The target is an actinomycete protein, or possibly a single domain of one, classed with the sortases and related acyltransferases. The site is a largely hydrophobic helical face, together with the loop and strand that follow it, and the binder is a 125-residue nanobody.

Target sequence: MYVHPDARGRGIARALLEALIDSTEAAGIWTIQSGVFPENTASLALHRGLGFREIGLRERIGRHRGTWRDVVLIERRSRTVGRDA

Starting nanobody: QVQLQESGGGLVQPGGSLRLSCAASGLTSNYLAMGWFRQAPGKEREFVAMIVFSSDTIDYADSVKGRFTISRDNGKNTVYLQMDSLKPEDTAVYYCAAVRARIYGPLYAGLDISWGQGTQVTVSS

Structure prediction before any mutation:
């Protein structure tokens, strides 16, 4: 998930992420995946607090401002959707 | 498909006020938030204000805090931006934005932003 850099306050970012989680579960979607730069520890902490886990580091997956950048792939797996009965 | 129609822009003197409106049609239950962005000539589009529907969480850009107020009609698809104490640096095209949960496949979903056509606000003496 991407929040515009000027979207200030952890409150709006948390609220959007919570709303996304609720909406995806209501639609029957069993996973949410996102990429976060490793140095963005605030974003990683926010996502972890909402049930995301680190899947892995994708080394030099893209070029950003002339520099190859690593991206941490994170995922939240629904606890209710996508289960066998 | 959401459609967003802004109104209320215009020419105003420094210190004046304007109230922008954004009427949305086609807001389905997967829309999570509405808000305002702006773009001045030669600059990137920047965040102004947003309200998340489920929690009524509101946030503002630092440059407009205390001067601008976002609100919406209860149960209605209209969002407002009250702009007080306007300054020349507030001159920009103001865009309404709607944020939805978009499903990209069975494995994942994300946030998607729809934009209105914009309304010009000019603050000049």
């Amino acid at each position: 998930m991407y929040v515009h850099p000027d979207a200030r306050g952890r409150g709006i970012a948390r609220a959007l992420l919570e709303a996304l989680i609720d909406s995806t579960e209501a639609a029957g979607i069993w996973t949410i995946q996102s990429g976060v730069f490793p140095e963005n520890t605030a974003s990683l902490a926010l996502h972890r607090g909402l049930g995301f886990r680190e899947i892995g580091l994708r080394e030099r997956i893209g070029r950003h401002r002339g520099t190859w950048r690593d991206v941490v792939l994170i995922e939240r797996r629904s606890r209710t959707v996508g289960r066998d009965a | 498909q959401v459609q967003l129609q802004e109104s209320g822009g215009g020419l105003v003197q420094p210190g004046g006020s304007l109230r922008l409106s954004c009427a949305a049609s086609g807001l389905t239950s997967n829309y999570l938030a509405m808000g305002w962005f702006r773009q001045a000539p030669g600059k990137e589009r920047e965040f102004v204000a947003m309200i998340v529907f489920s929690s009524d969480t509101i946030d503002y850009a630092d440059s407009v805090k205390g001067r601008f107020t976002i609100s919406r009609d209860n149960g209605k698809n209209t969002v407002y931006l009250q702009m007080d104490s306007l300054k020349p640096e507030d001159t920009a095209v103001y865009y309404c934005a709607a944020v939805r949960a978009r499903i990209y496949g069975p494995l994942y979903a994300g946030l998607d932003i729809s934009w209105g056509q914009g309304t010009q606000v000019t603050v000049s003496s």

All structures and binding outcomes here come from computational prediction, and none has been measured. Numbering runs sequentially along each chain, with no antibody scheme applied. At the start, the nanobody's CDR2 covers target I12, A15 and L16, its CDR1 meets A19 and L20, and its CDR3 reaches from L20 to T31. Each round edits the nanobody that is best so far, which I call the reference.

Round 1 makes A33V, S55W, I103Y and L107H. The old A33 and S55 only graze target L16 and A15, respectively, while I103 rests on target I29 and L107 on W30 and T31. Predicted affinity falls, and the edits are dropped. The variant cannot be placed reliably on the target. Added bulk may be responsible, but no single edit can be blamed.

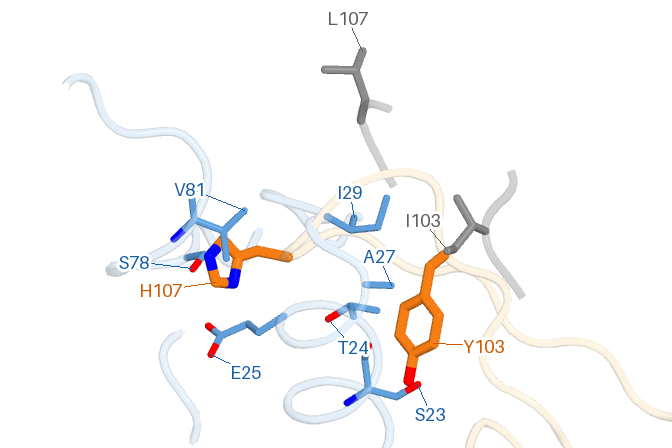
L107H and I103Y, overlaid on the earlier pose near target T24, A27 and I29, with old side chains gray, new ones orange and target residues blue. Each close-up shows one of several predicted models, with close polar atoms joined by dashes; only those that persist from model to model count as bonds in the text.

Round 2 tries S54L, at a CDR2 serine that just brushes target A19. Predicted affinity is essentially unchanged, so the serine stays. Leucine reaches target A19 and D22, but binder T57 loses I12 and binder A109 loses T24, so the gain at the rim is probably offset.

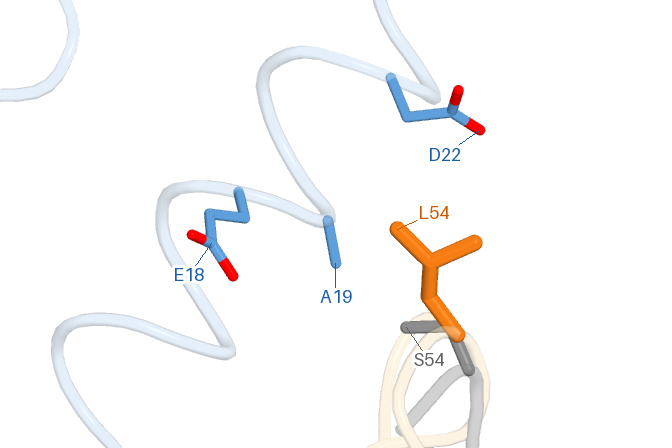
S54L beside target E18, A19 and D22.

Round 3 combines N30T, A101M and L111M. N30 has no consistent partner, A101 skims target L20 and S23, and L111 sits on L20. Predicted affinity rises sharply, and this becomes the reference. T30 still makes no lasting contact, but M101 covers target L20, S23 and T24, and M111 spans L16 and L20. Binder V99 also picks up L16, while A109 leaves T24. The long, flexible methionines plausibly fill space along the helix, though their contributions are not separated.

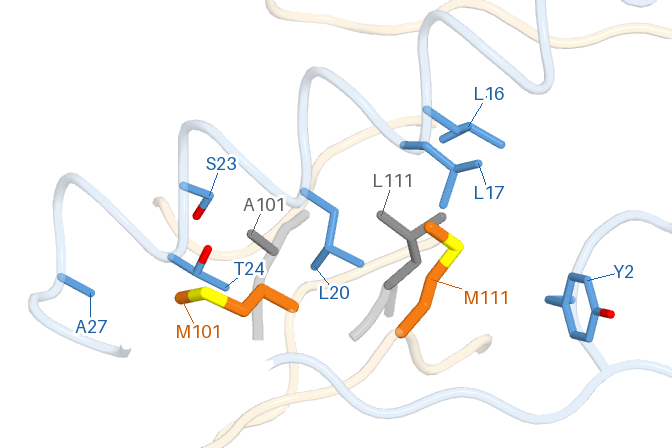
L111M and A101M along target L16, L17, L20, S23 and T24.

Round 4 brings L32M, M101A, L107A and I113L. L32 lies on target A19 and L20, and M101 on L20, S23 and T24. L107 leans on target W30 and forms backbone hydrogen bonds with W30 and T31, while I113 hardly meets Y2. The set is predicted to weaken binding greatly and is discarded. M32 keeps its partners and L113 finds target P5, but both alanines make only faint contact. The backbone bonds from binder 107 and 109 disappear, as does the contact of binder E44 with target R65. Loosening CDR3 on both helix and strand is the likely cost.

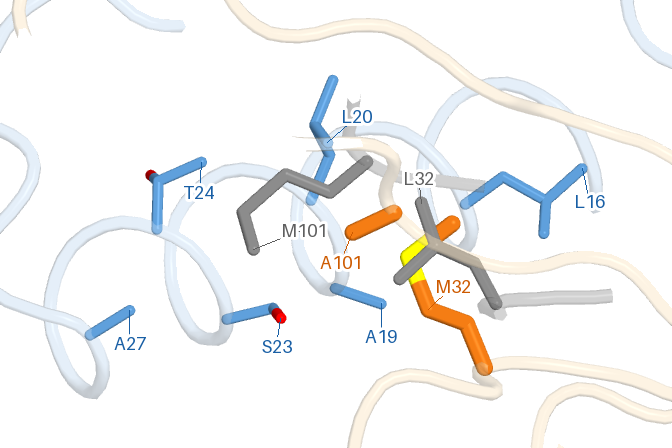
L32M and M101A facing target A19, L20, S23 and T24.

In round 5 the edits are A33D, M50Q and G110V. A33 is at the fringe of target L16, M50 presses on I12, and G110 lightly touches L20 and Q33. The variant scores far below the reference and is set aside. No dependable pose emerges. Polar groups beside I12 and L16 could be expensive to bury, and valine may not fit where glycine did.

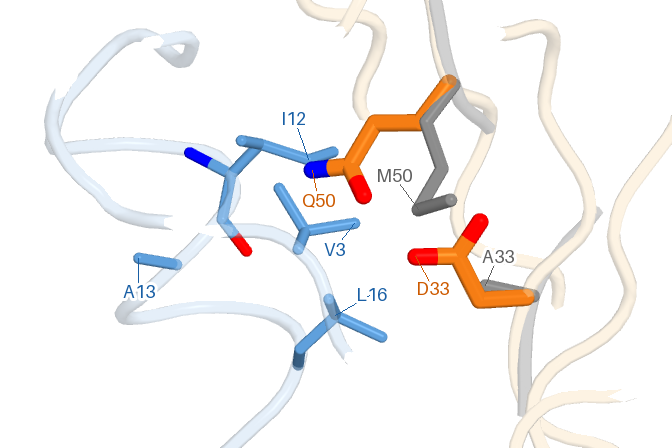
M50Q and A33D, overlaid on the earlier pose near target I12, A13 and L16.

Round 6 tests V52L, D59S and A109L. V52 nestles among target I12, A15 and L16, and D59 lies against I12. A109 touches target I29 and hydrogen bonds through its backbone to T31 and Q33. Predicted affinity decreases steeply, leaving the reference as it is. The docking is too uncertain to read contacts from, although crowding of the backbone pairing by L109 is one possibility.

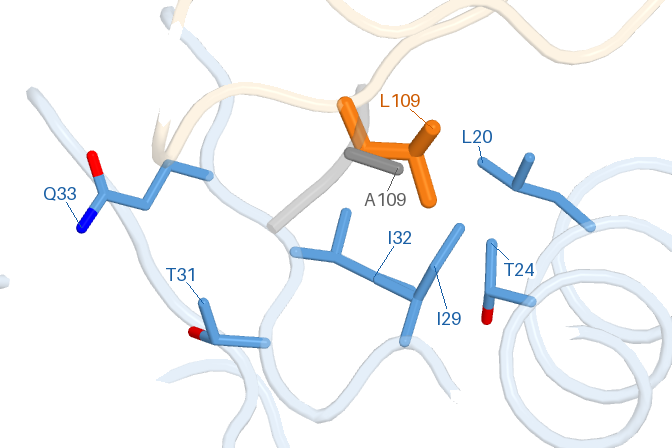
A109L among target L20, T24, I29 and T31 to Q33.

Round 7 makes M101A, A109V, M111L and I113E. The methionines cover the target helix from L16 to T24, A109 pairs with target T31 and Q33, and I113 is a marginal neighbor of Y2. These edits are predicted to destabilize the complex and are not kept. L111 still reaches target L16 and L20, but A101 gives up most of its contact and E113 adds little. V109 meets target L20 and T24 in place of the strand, while binder L107 moves from W30 toward Q33, suggesting that CDR3 has slipped.

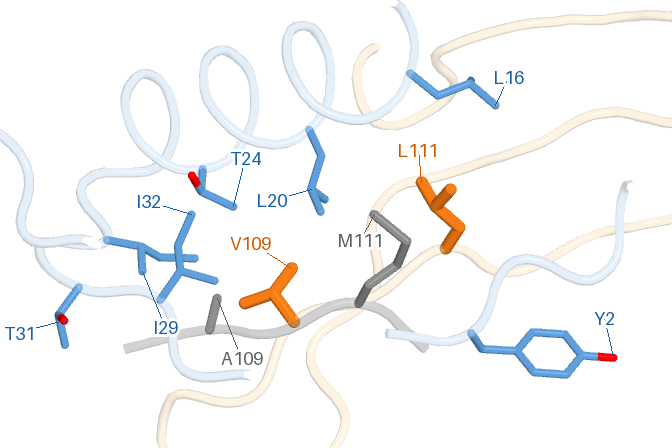
A109V and M111L near target L16, L20, T24 and T31.

Round 8 introduces L32V, D59H, M101L and I113E. L32 contacts target A19 and L20, D59 contacts I12, M101 stretches over L20, S23 and T24, and I113 grazes Y2. Predicted affinity falls a long way, and nothing is carried forward. With no trustworthy pose, I can only suggest that the shorter, branched replacements at 32 and 101 cover the helix less well.

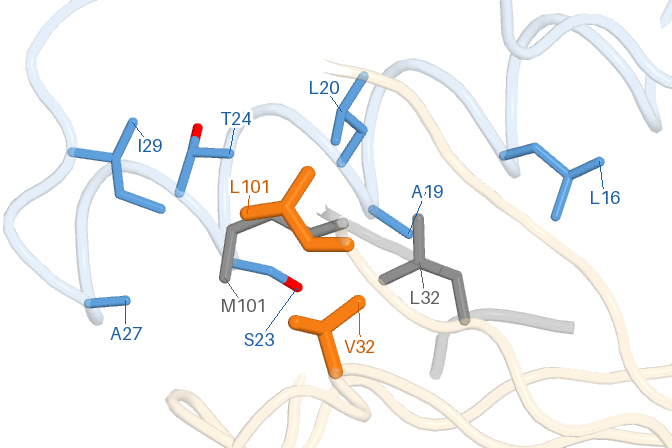
M101L and L32V opposite target A19, L20, S23 and T24.

Round 9 is L107G. The leucine side chain lies on target W30, and its backbone bonds to W30 and T31. The edit is predicted to strengthen binding and joins the reference. Glycine gives up the side-chain contact but keeps the hydrogen bonds. The backbone is apparently what matters here, and glycine's conformational freedom may let it settle more comfortably against the target.

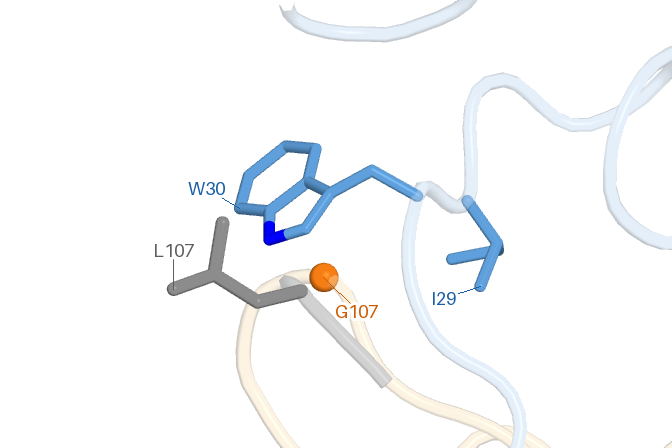
L107G next to target I29 and W30.

Round 10 tries T57Y, where the threonine touches target I12 and A15. The variant scores about level with the reference, which is retained. Tyrosine holds those contacts and extends to target G11, but binder V52 loses I12. The ring seems to redistribute contact more than add to it.

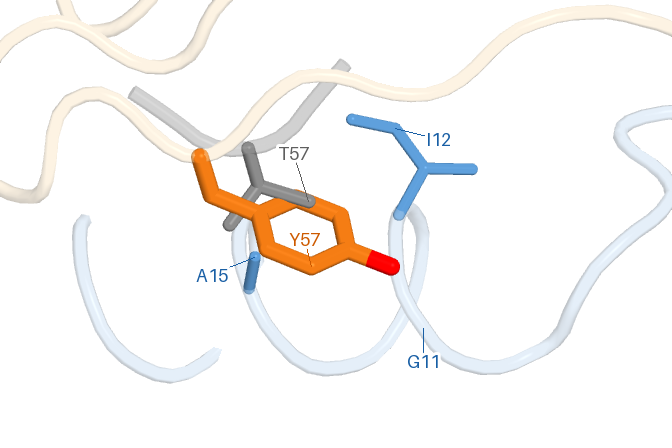
T57Y over target G11, I12 and A15.

Round 11 takes A109V by itself, at the alanine whose backbone bonds to target T31 and Q33. Predicted affinity decreases drastically, so alanine remains. Valine touches target T24, but the strand bonds are gone, along with those from binder G107 to W30 and T31. Binder T57 also loses I12. A larger side chain probably holds CDR3 off the strand, which would also fit valine in round 7 and leucine in round 6.

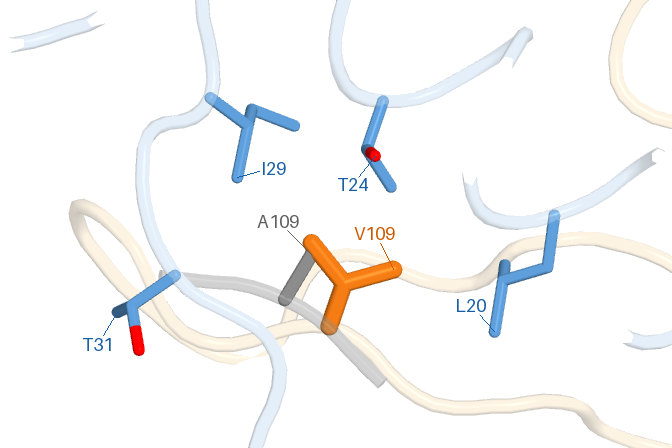
A109V near target L20, T24, I29 and T31.

Round 12 combines L32F, P106R and G107I. L32 rests on target A19 and L20, P106 skims W30, and G107 bonds to the backbone of W30 and T31. The combination is predicted to destabilize the complex severely and is dropped. The nanobody docks differently, with R106 lying along target W30 and T31 and making a backbone bond to Q33. F32 merely brushes target L16, and I107 does the same at Q33. The new contacts apparently cannot replace the original arrangement.

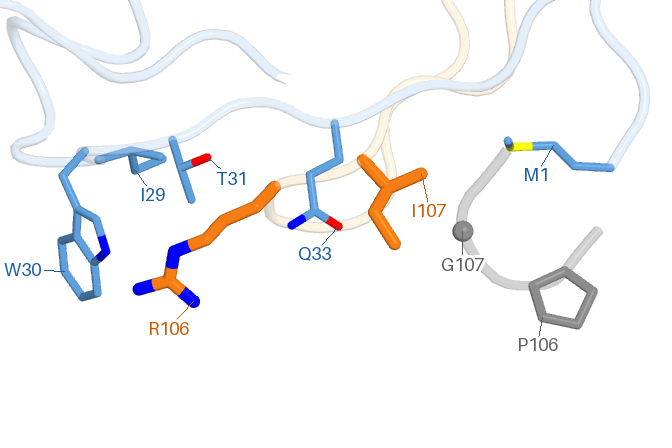
P106R and G107I near target W30, T31 and Q33, with the old binder overlaid on the new pose.

Round 13 makes L32D, replacing the leucine on target A19 and L20. Predicted affinity falls, and leucine is kept. Aspartate retains only L20, and the pose shifts. Binder F47 gains target I12 and A13, and binder R45 gains A42, but binder M50 leaves I12 and the salt bridge from binder E44 to target R65 breaks. A carboxylate is probably a poor match for this nonpolar stretch of helix.

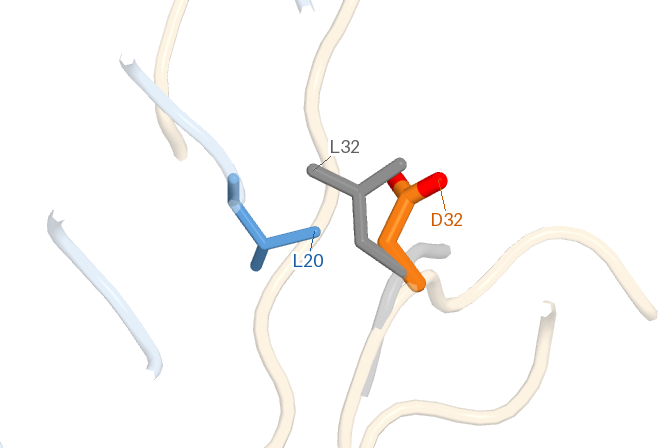
L32D beside target L20, with the old binder overlaid on the new pose.

Round 14 applies L32R, M50F and M111V. L32 covers target A19 and L20, M50 covers I12 and L16, and M111 covers L16 and L20. The result scores far below the reference and goes no further. The model finds no convincing placement. A charge, a rigid ring and a shortened side chain all arrive at the hydrophobic center together, and any of them could be at fault.

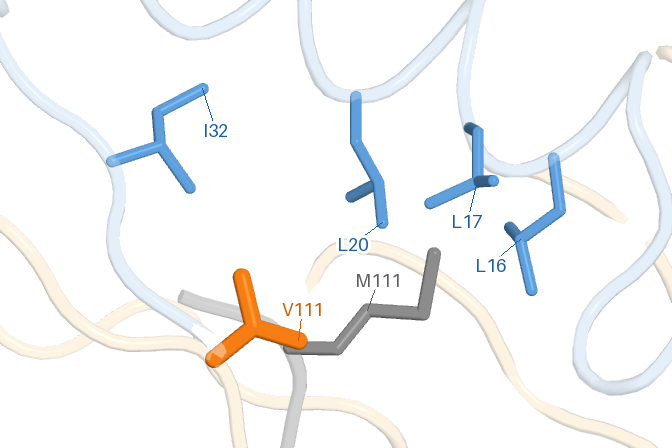
M111V near target L16, L17, L20 and I32.

Round 15 tests V52M, at the valine set among target I12, A15 and L16. Predicted affinity holds about steady, and valine stays. Methionine reaches the same residues, while binder T57 loses I12 and A15. The position seems to accept a longer hydrophobic side chain, though at its neighbor's expense.

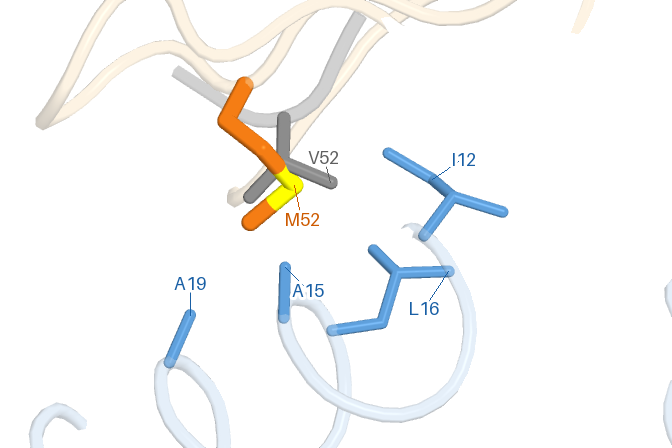
V52M against target I12, A15, L16 and A19.

Round 16 makes A33G, R102V, Y104L and Y108T. A33 grazes target L16, R102 and Y104 have no regular partners, and Y108 lies on target T31. Predicted affinity increases, and all four edits enter the reference. T108 contacts target T31 and Q33, L104 just reaches Q33, and G33 and V102 make no sustained contact. Binder M101 and A109 gain target I29, and I12 gains binder F47 while losing T57. Threonine suits an extended backbone, and smaller side chains may let CDR3 sit closer, but no edit is tested alone.

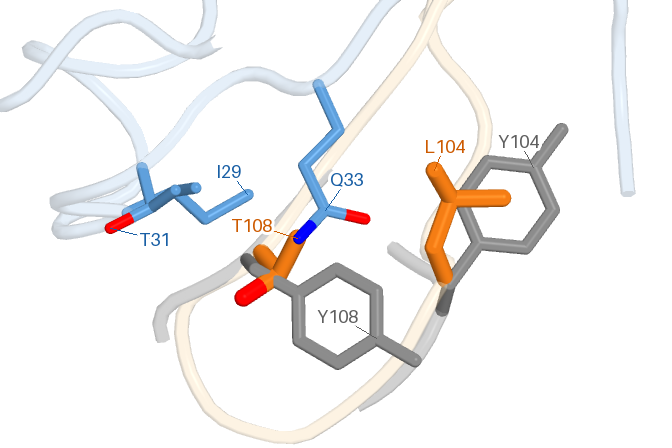
Y108T and Y104L near target I29, T31 and Q33.

Round 17 brings V52S, M101N, L104G and M111S. V52 contacts target I12, A15 and L16, and L104 brushes Q33. M101 spans target L20, S23, T24 and I29, and M111 spans L16, L17 and L20. The edits are predicted to weaken binding substantially and are rejected. No reliable complex is modelled, plausibly because small polar side chains leave the helix's hydrophobic face uncovered.

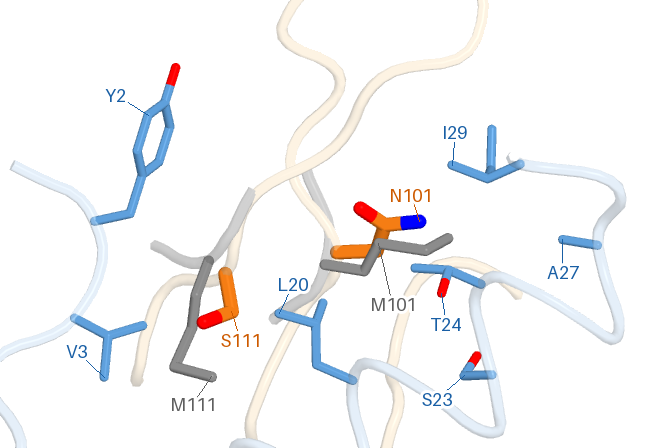
M101N and M111S near target L20, S23, T24 and I29.

The best design overall is the one from round 16, carrying N30T, A33G, A101M, R102V, Y104L, L107G, Y108T and L111M. Its predicted affinity is far above that of the start, and its interface is modelled with confidence.

Final nanobody: QVQLQESGGGLVQPGGSLRLSCAASGLTSTYLGMGWFRQAPGKEREFVAMIVFSSDTIDYADSVKGRFTISRDNGKNTVYLQMDSLKPEDTAVYYCAAVRMVILGPGTAGMDISWGQGTQVTVSS

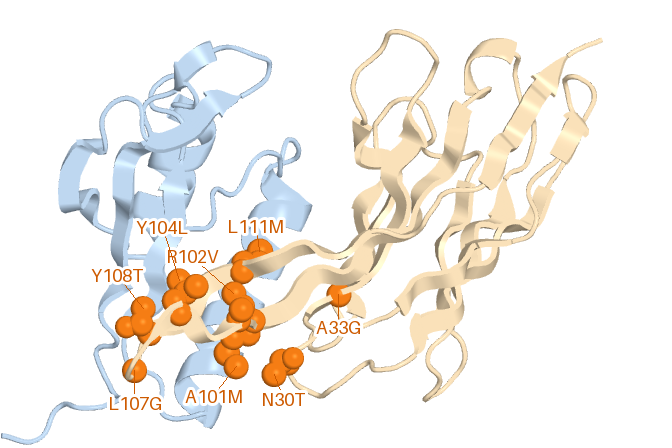
The final complex, with the target pale blue, the binder pale orange and the side chains that differ from the start as orange spheres.

The predictions favor a binder that covers the target helix with hydrophobic side chains and pairs its CDR3 backbone with the adjacent strand. On the helix, binder F47, M50 and V52 gather around target I12, with D59 hydrogen bonding to its backbone. Binder L32, V99, M101 and M111 cover the stretch from L16 to T24. Methionines at 101 and 111 are favored, although that evidence comes from combined edits, and position 52 accepts valine or methionine. At the strand, the preference is for small residues: glycine at binder 107 and alanine at 109, bonding to the backbone of target W30, T31 and Q33, with threonine between them. Binder I103 rests on target I29, and framework E44 adds a salt bridge to target R65.

The predictions argue against a larger side chain at binder 109, against charge at 32 and, less directly, against polar or shortened residues over the target's I12, L16 and L20. Extra bulk at the rim, at binder 54 or 57, brings no predicted gain.